Designing a minibinder for superoxide dismutase

Target, superoxide dismutase (possibly a single domain of it): MTVRTRSPPSCGQEPMTFTLPPLPYAYDALGQFMSKETLEFHHDKHHQAYVTNGNNALKGTEWEGKSLEEIVKGSFGKNPAVFNNAGQHYNHIHFWSWMKPNGGGTKLPGKLEKKINEDLGGFEKFKTDFQAAGVGQFGSGWCWLQVKNGKLEISKTPNGENPLVHGATPILGCDVWEHSYYIDYRNRRPDYLKAFVENLVNWEYVESLFDKA

Starting binder, 65 residues: MLEEAFEWMFSLLDSGKITKEDVREVFLDVMEALEENGGQMTAEQMGNKLIERFEIVVFRKEKNQ

The predicted pose of the binder on its target:
Amino acid sequence: MTVRTRSPPSCGQEPMTFTLPPLPYAYDALGQFMSKETLEFHHDKHHQAYVTNGNNALKGTEWEGKSLEEIVKGSFGKNPAVFNNAGQHYNHIHFWSWMKPNGGGTKLPGKLEKKINEDLGGFEKFKTDFQAAGVGQFGSGWCWLQVKNGKLEISKTPNGENPLVHGATPILGCDVWEHSYYIDYRNRRPDYLKAFVENLVNWEYVESLFDKA
Amino acid sequence: MLEEAFEWMFSLLDSGKITKEDVREVFLDVMEALEENGGQMTAEQMGNKLIERFEIVVFRKEKNQ
Repeated sequence: MTVRTRSPPSCGQEPMTFTLPPLPYAYDALGQFMSKETLEFHHDKHHQAYVTNGNNALKGTEWEGKSLEEIVKGSFGKNPAVFNNAGQHYNHIHFWSWMKPNGGGTKLPGKLEKKINEDLGGFEKFKTDFQAAGVGQFGSGWCWLQVKNGKLEISKTPNGENPLVHGATPILGCDVWEHSYYIDYRNRRPDYLKAFVENLVNWEYVESLFDKA
Repeated sequence: MLEEAFEWMFSLLDSGKITKEDVREVFLDVMEALEENGGQMTAEQMGNKLIERFEIVVFRKEKNQ
């Protein structure tokens, strides 16, 4: 599949293709909470495969040239090859930005903190319930903080699914496929989720998505 | 998926990309996961676990070439 170098659009440059975004930090920047080896495996192999396979699956379909969100929503229930790869591509684009060096912590942006208090019963309860959703996701999947009908909710989805196909906008997600955590945590998904919430989450990015929701 | 995982494992063994010790270690890890899950795991879940673990083994060997 052709990976396109991004340049400003010009006359005659029409198609949107999936591309692997660079990590927004160095491969070792997430420290003890997510190793360089995990990022090399998860980003450079798994996310790249979703990009490559997604571009191949899009050829000849009605979704060529549509936005990623349109592809995810339109292919769900209609074309598994397109959906599975587009869904995971969508999820992983955001996943890298949902984390940052020295993330997590106890201080949230004020607007988001207020909404978490109102809708989810407070930050400590959110952390408990988000981790429970990730642990409780049977098999491979994702757990989410999402906006639905103007309210924050916690949810979970199998495999490459995400809240877009269920009428919700994800503003934070955590990948609980074993390839996300097995290198560093083996079978200990609960330890991974705790580390993610307490040390990795990029709350500024979460708020930016909340503002657009 | 389990059948697919075994065929791939044998392919990796035949080509020398993994060793019998790698296979032993992967299967011990899968058995530990099975015990932690109360002894319940579908063939599909087991196949997925095997594939993902062998992907890591192959990935590490390719880095250390």

The site on the target combines helical residues E37, E40, F41, K45, H46, E178, H179, Y182 and I183 with loop residues F138, S140, W177, R186 and N187. The binder faces it mainly with helix 3, with some contact from helix 2. All structures and effects on binding here are computed estimates, untested by experiment. Each trial mutates the parent, meaning the best design so far, and every mutation is in the binder.

Trial 1. In helix 3, the binder's Q45 rests against target F138, and its F59 lies across target E40, F41 and K45. What happens with Q45L and F59A together? Result: The variant scores far below the parent and cannot be placed reliably on the target. Alanine gives up a broad aromatic surface, a plausible cause, although Q45L may also contribute.

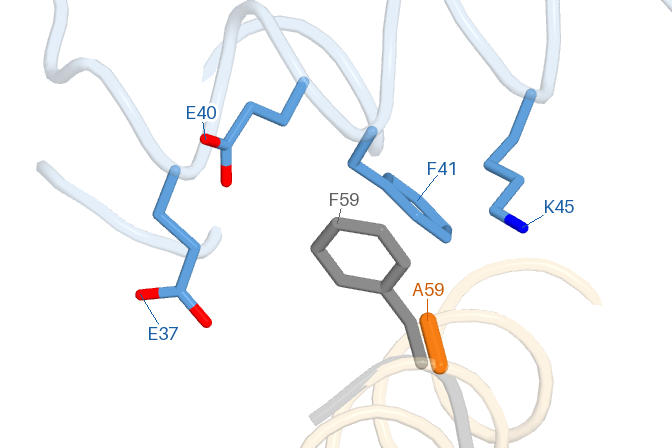
F59A near target E37, E40, F41 and K45, with the old side chain in gray, the new one in orange and target residues in blue. The close-ups each come from a single predicted structure, whose polar contacts are dashed; the discussion ignores those that don't recur across predictions.

Trial 2. The binder's I56, also in helix 3, nestles among target F41, Y182 and I183. How does I56M fare when paired with F59D? Result: Predicted affinity falls sharply, and no dependable bound structure emerges. Aspartate would replace a ring with a negative charge near target E40, and flexible methionine may fit less snugly than branched isoleucine. Either could be responsible.

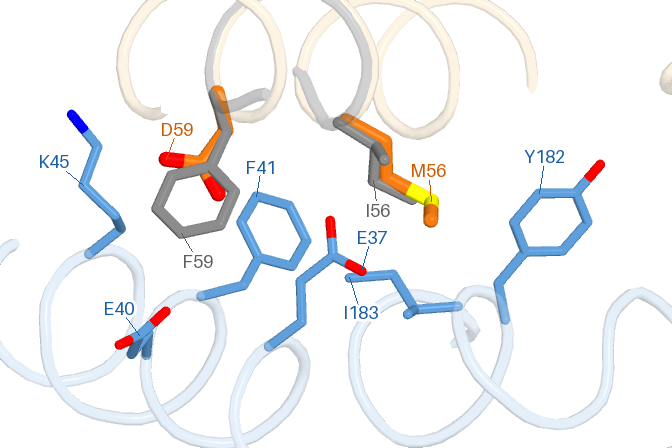
I56M and F59D, laid onto the parent's pose, with target E37, E40, F41, K45, Y182 and I183.

Trial 3. What does I56S alone do to the binder's contact with target F41, Y182 and I183? Result: There is a large predicted loss, and the binding position becomes uncertain. Small, polar serine probably leaves this hydrophobic patch poorly covered.

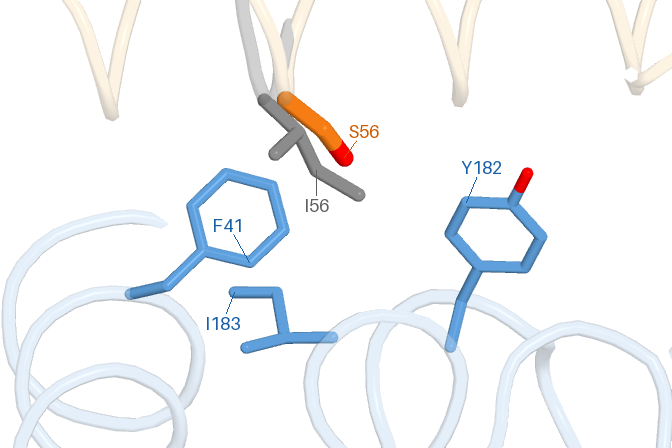
I56S, laid onto the parent's pose, with target F41, Y182 and I183.

Trial 4. The binder's E55, in helix 3, leans on target F41 and hydrogen-bonds to target H46. What is the effect of E55L? Result: The design scores well below the parent, with no trustworthy placement. Leucine could suit the neighboring ring but cannot hydrogen-bond to histidine, which suggests that the polar tip of glutamate matters.

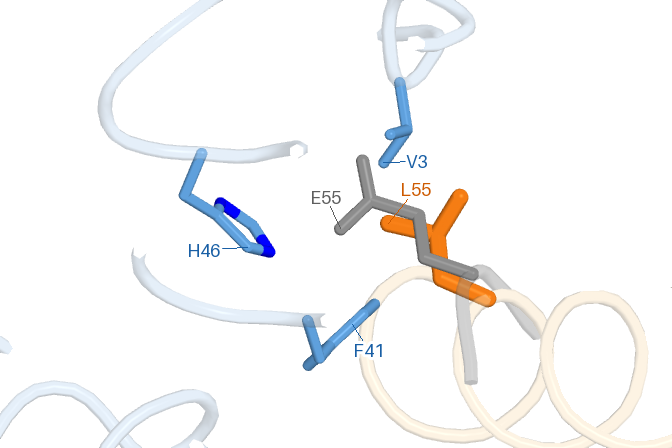
E55L with target V3, F41 and H46.

Trial 5. In helix 3, the binder's E52 hydrogen-bonds to the backbone of target H179, while its R60 lies against target E37 and forms a salt bridge with it. What follows from E52P with R60M? Result: Predicted affinity is essentially unchanged, and the parent stays. P52 only grazes target E178, and M60 still touches E37, without the salt bridge. The binder's D29 gains a backbone hydrogen bond to target N187 but loses its salt bridge to target R186, and the binder's R53 loses a hydrogen bond to target Y182. Proline usually strains a helix, so a cost and a benefit may be canceling.

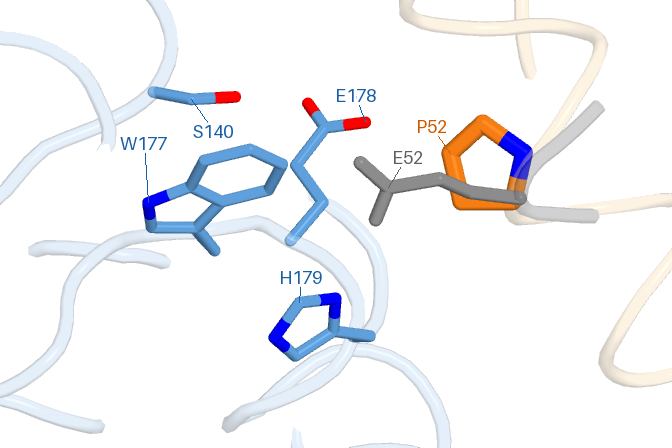
E52P with target S140, W177, E178 and H179.

Trial 6. Near the end of helix 3, the binder's E62 forms a salt bridge with target K45. How does E62W compare? Result: It brings a large predicted loss, and the model finds no convincing complex. Tryptophan removes the charge pairing and adds considerable bulk, and either change might unsettle this edge of the interface.

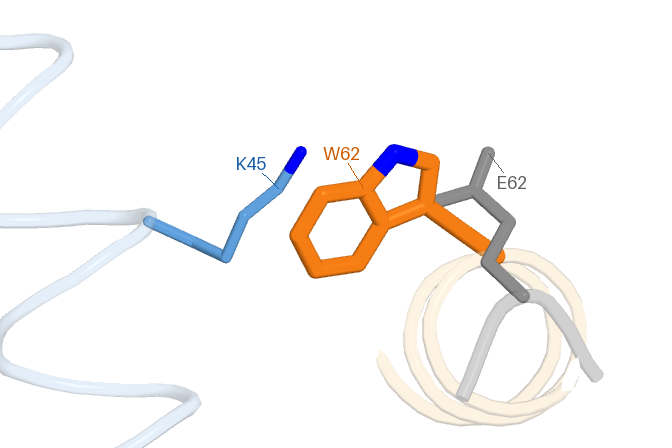
E62W with target K45.

Trial 7. What if the binder's E55, which touches target F41 and hydrogen-bonds to target H46, undergoes E55M? Result: The variant scores below the parent, and its placement is unreliable. The drop is smaller than with leucine, perhaps because unbranched methionine is closer to glutamate in shape. Neither replacement supplies a carboxylate for H46.

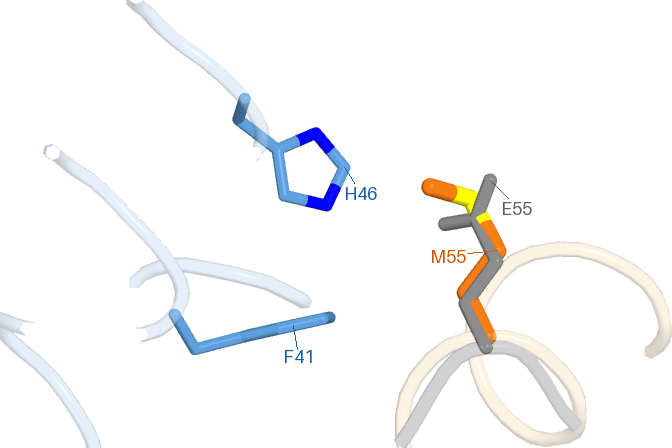
E55M with target F41 and H46.

Trial 8. The binder's E55 meets target F41 and H46, and its E62 pairs with target K45. What do E55K and E62I do together? Result: Predicted affinity falls steeply, leaving the bound arrangement in doubt. Two negative charges disappear and a positive one arrives near target K45, which is probably unfavorable. Their separate effects are unknown, although other single mutations at both positions also bring predicted losses.

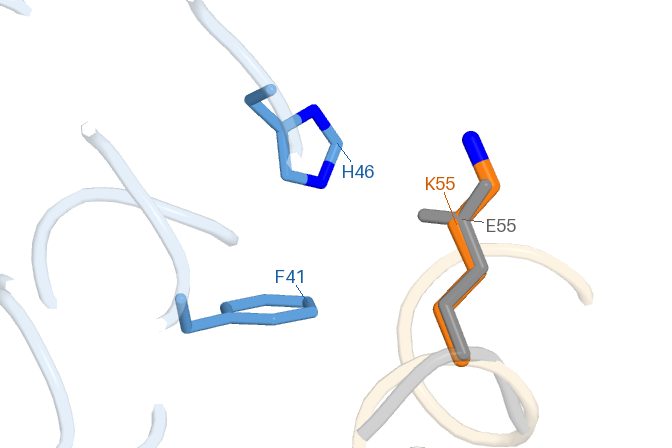
E55K, laid onto the parent's pose, with target F41 and H46.

Trial 9. The binder's R60 touches target E37 and pairs with its charge. What is the outcome of R60L alone? Result: The variant scores above the parent and replaces it. L60 keeps the contact with E37 without a salt bridge. The binder's D29 gains a backbone hydrogen bond to target N187, while its E52 loses the one to target H179. Exposed salt bridges often contribute little, and a compact, helix-favoring leucine may sit better beside the hydrophobic patch.

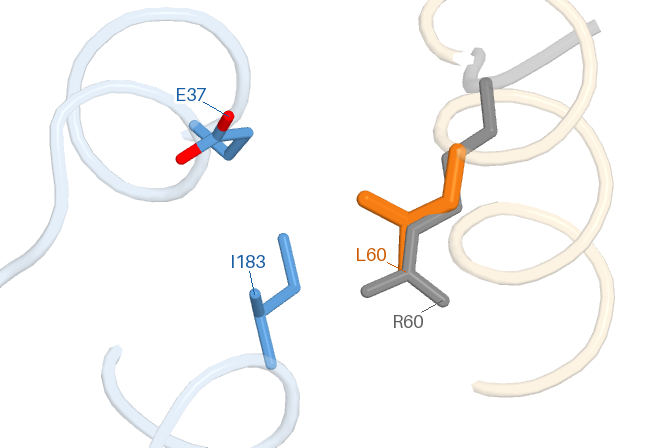
R60L with target E37 and I183.

Trial 10. In helix 3 of this parent, the binder's N48 makes no consistent contact with the target, and its E52 sits near the similarly charged target E178. How do N48D and E52Q fare? Result: The pair gives a predicted gain, and both mutations are carried forward. Q52 hydrogen-bonds to target S140 and the backbone of target E178, while D48 remains out of contact. A neutral amide plausibly relieves repulsion and adds a hydrogen-bond donor, but no trial separates it from N48D.

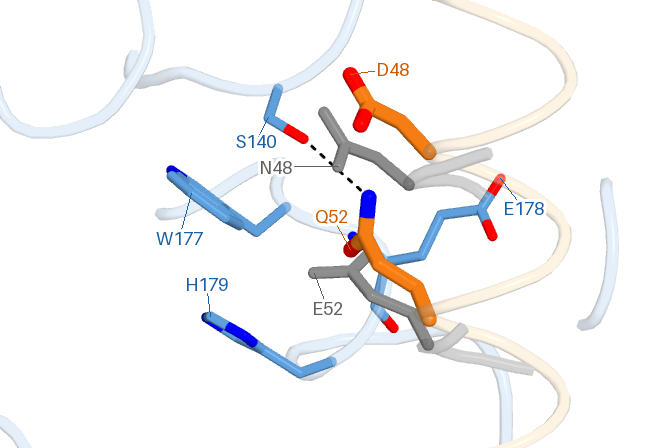
E52Q and N48D with target S140, W177, E178 and H179.

Trial 11. The binder's A33, in helix 2, just brushes target N187, and its F59 covers target E40, F41 and K45. What comes of A33F with F59W? Result: Predicted affinity rises, making this the new parent. F33 lies against N187, W59 keeps the partners of F59, and the binder's D29 gains a further hydrogen bond to N187. The larger side chains probably bury more surface, though the benefit cannot be assigned to either one.

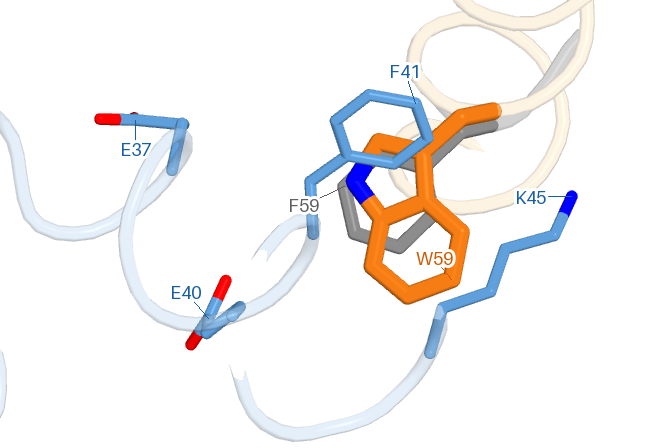
F59W with target E37, E40, F41 and K45.

Trial 12. The binder's I56 still sits among target F41, Y182 and I183. What does I56S do in the updated parent? Result: It scores far below the parent, without a credible docked structure. The mutations adopted elsewhere apparently cannot make up for the missing hydrophobic side chain.

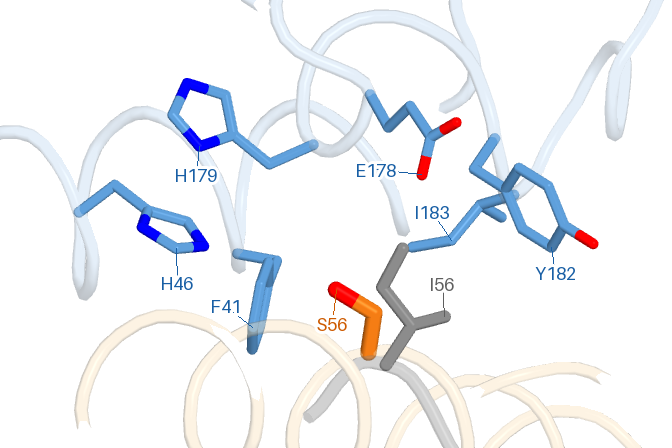
I56S with target F41, H46, E178, H179, Y182 and I183.

Trial 13. The binder's E7 lies in helix 1 and has no lasting contact with the target. What is the effect of E7D? Result: The variant scores about level with the parent and is not adopted. D7 also stays clear of the target, so shortening the side chain while keeping its charge probably matters little to the interface.

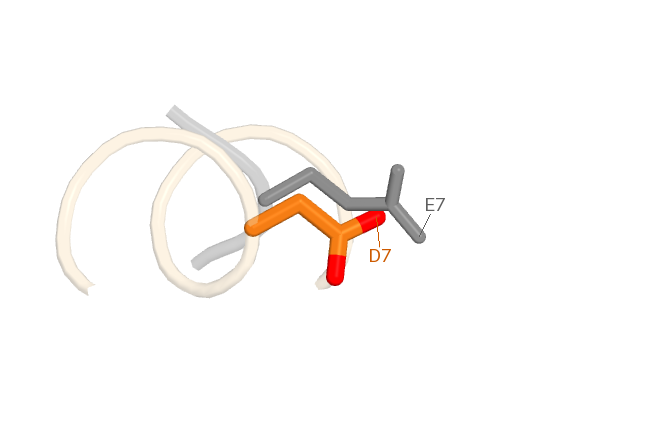
E7D, with no target residue close enough to be drawn.

Trial 14. In helix 3, the binder's K49 forms a salt bridge with target E178. How does K49A compare? Result: There is a predicted loss. A49 scarcely reaches E178, and the binder's R53 loses its hydrogen bond to target Y182. New contacts, from binder N37 to target F138 and from binder Q52 to the backbone of target H179, do not compensate. The long, positive side chain seems useful opposite E178.

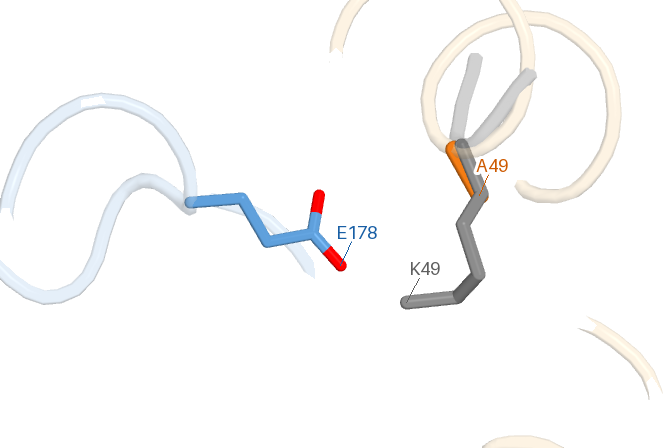
K49A with target E178.

Trial 15. The binder's Q40, in a loop, has no regular partner on the target. What happens with Q40K? Result: Predicted affinity holds steady, and the parent is retained. K40 makes only glancing contact with target F138, probably too little to matter.

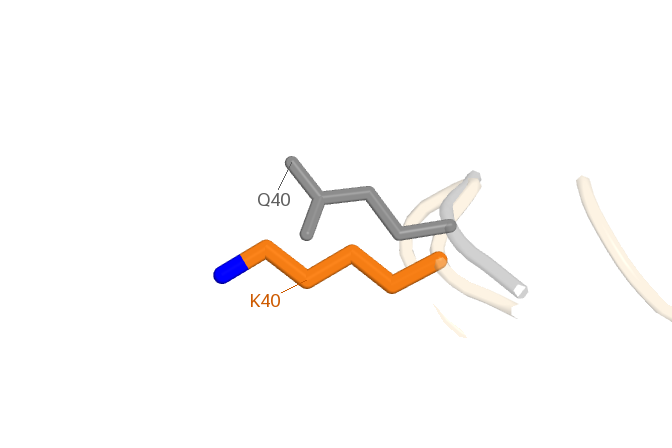
Q40K, with no target residue close enough to be drawn.

Trial 16. The binder's I56 contacts target F41, Y182 and I183, whereas its neighbor V57 does not engage the target. What do I56S and V57T do together? Result: Predicted affinity falls far below the parent's. S56 touches only F41, and T57 remains out of contact. Hydrogen bonds from binder D29 to target N187 and from binder R53 to target Y182 are also lost. Serine at 56 is enough for a large predicted loss in earlier trials, so it is the likely cause here.

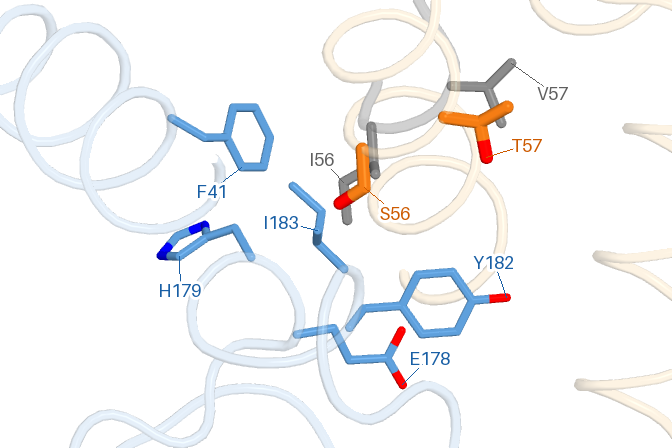
I56S and V57T with target F41, E178, H179, Y182 and I183.

Trial 17. The binder's loop residue N37 has no stable target contact. Its R53, in helix 3, forms a salt bridge with target E178, lies against target Y182, and hydrogen-bonds to Y182 and target N187. What is the outcome of N37R with R53M? Result: The variant scores below the parent. M53 touches E178 and Y182 but makes none of arginine's polar bonds. R37 reaches target V135 and F138, yet approaches the positive target R189. The binder's D29 trades a hydrogen bond to N187 for close contact with Y182 and N187, and its E32 gains a hydrogen bond to N187. The lost arginine bonds, the new repulsion or both could explain the drop.

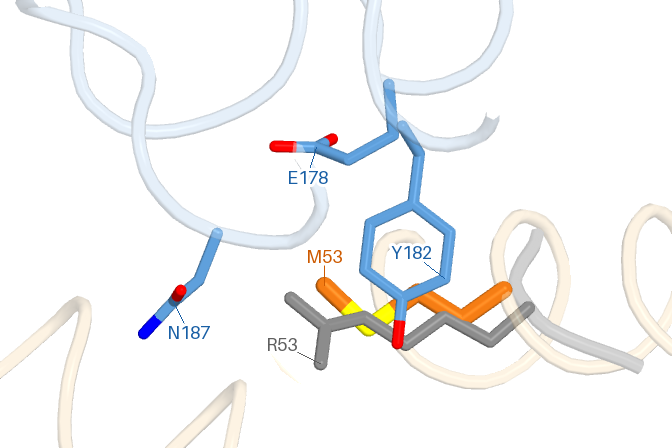
R53M with target E178, Y182 and N187.

The best design comes from trial 11 and carries A33F, N48D, E52Q, F59W and R60L. It scores far above the starting binder, and its interface is predicted with confidence.

Final binder: MLEEAFEWMFSLLDSGKITKEDVREVFLDVMEFLEENGGQMTAEQMGDKLIQRFEIVVWLKEKNQ

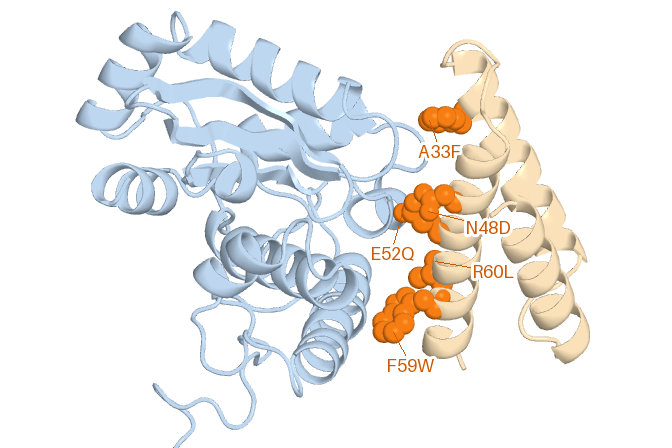
The final complex, with the target in pale blue, the binder in pale orange and side chains that differ from the start as orange spheres.

For this target, the predictions favor a hydrophobic center on the binder's helix 3. Isoleucine at 56 covers target F41, Y182 and I183, a large aromatic at 59 spans target E40, F41 and K45, and leucine at 60 rests against I183 in the final model.

Around that center, they favor matched polar groups. Binder E55 hydrogen-bonds to target H46 and, in the final model, pairs with target K45. Binder K49 and R53 complement target E178, with R53 also bonding to target Y182 and N187. A neutral amide at binder position 52 appears to suit target S140 and the E178 backbone. On helix 2, D29 and F33 engage target N187. The support for Q52, F33 and W59 comes only from paired mutations.

The predictions disfavor serine at binder position 56, nonpolar replacements at 55, alanine at 49 and tryptophan at 62, even though E62 no longer pairs with target K45 in the final model. More tentatively, they argue against a small or acidic residue at 59 and against removing the arginine at 53. The mutations tried at binder positions 7 and 40 make little predicted difference.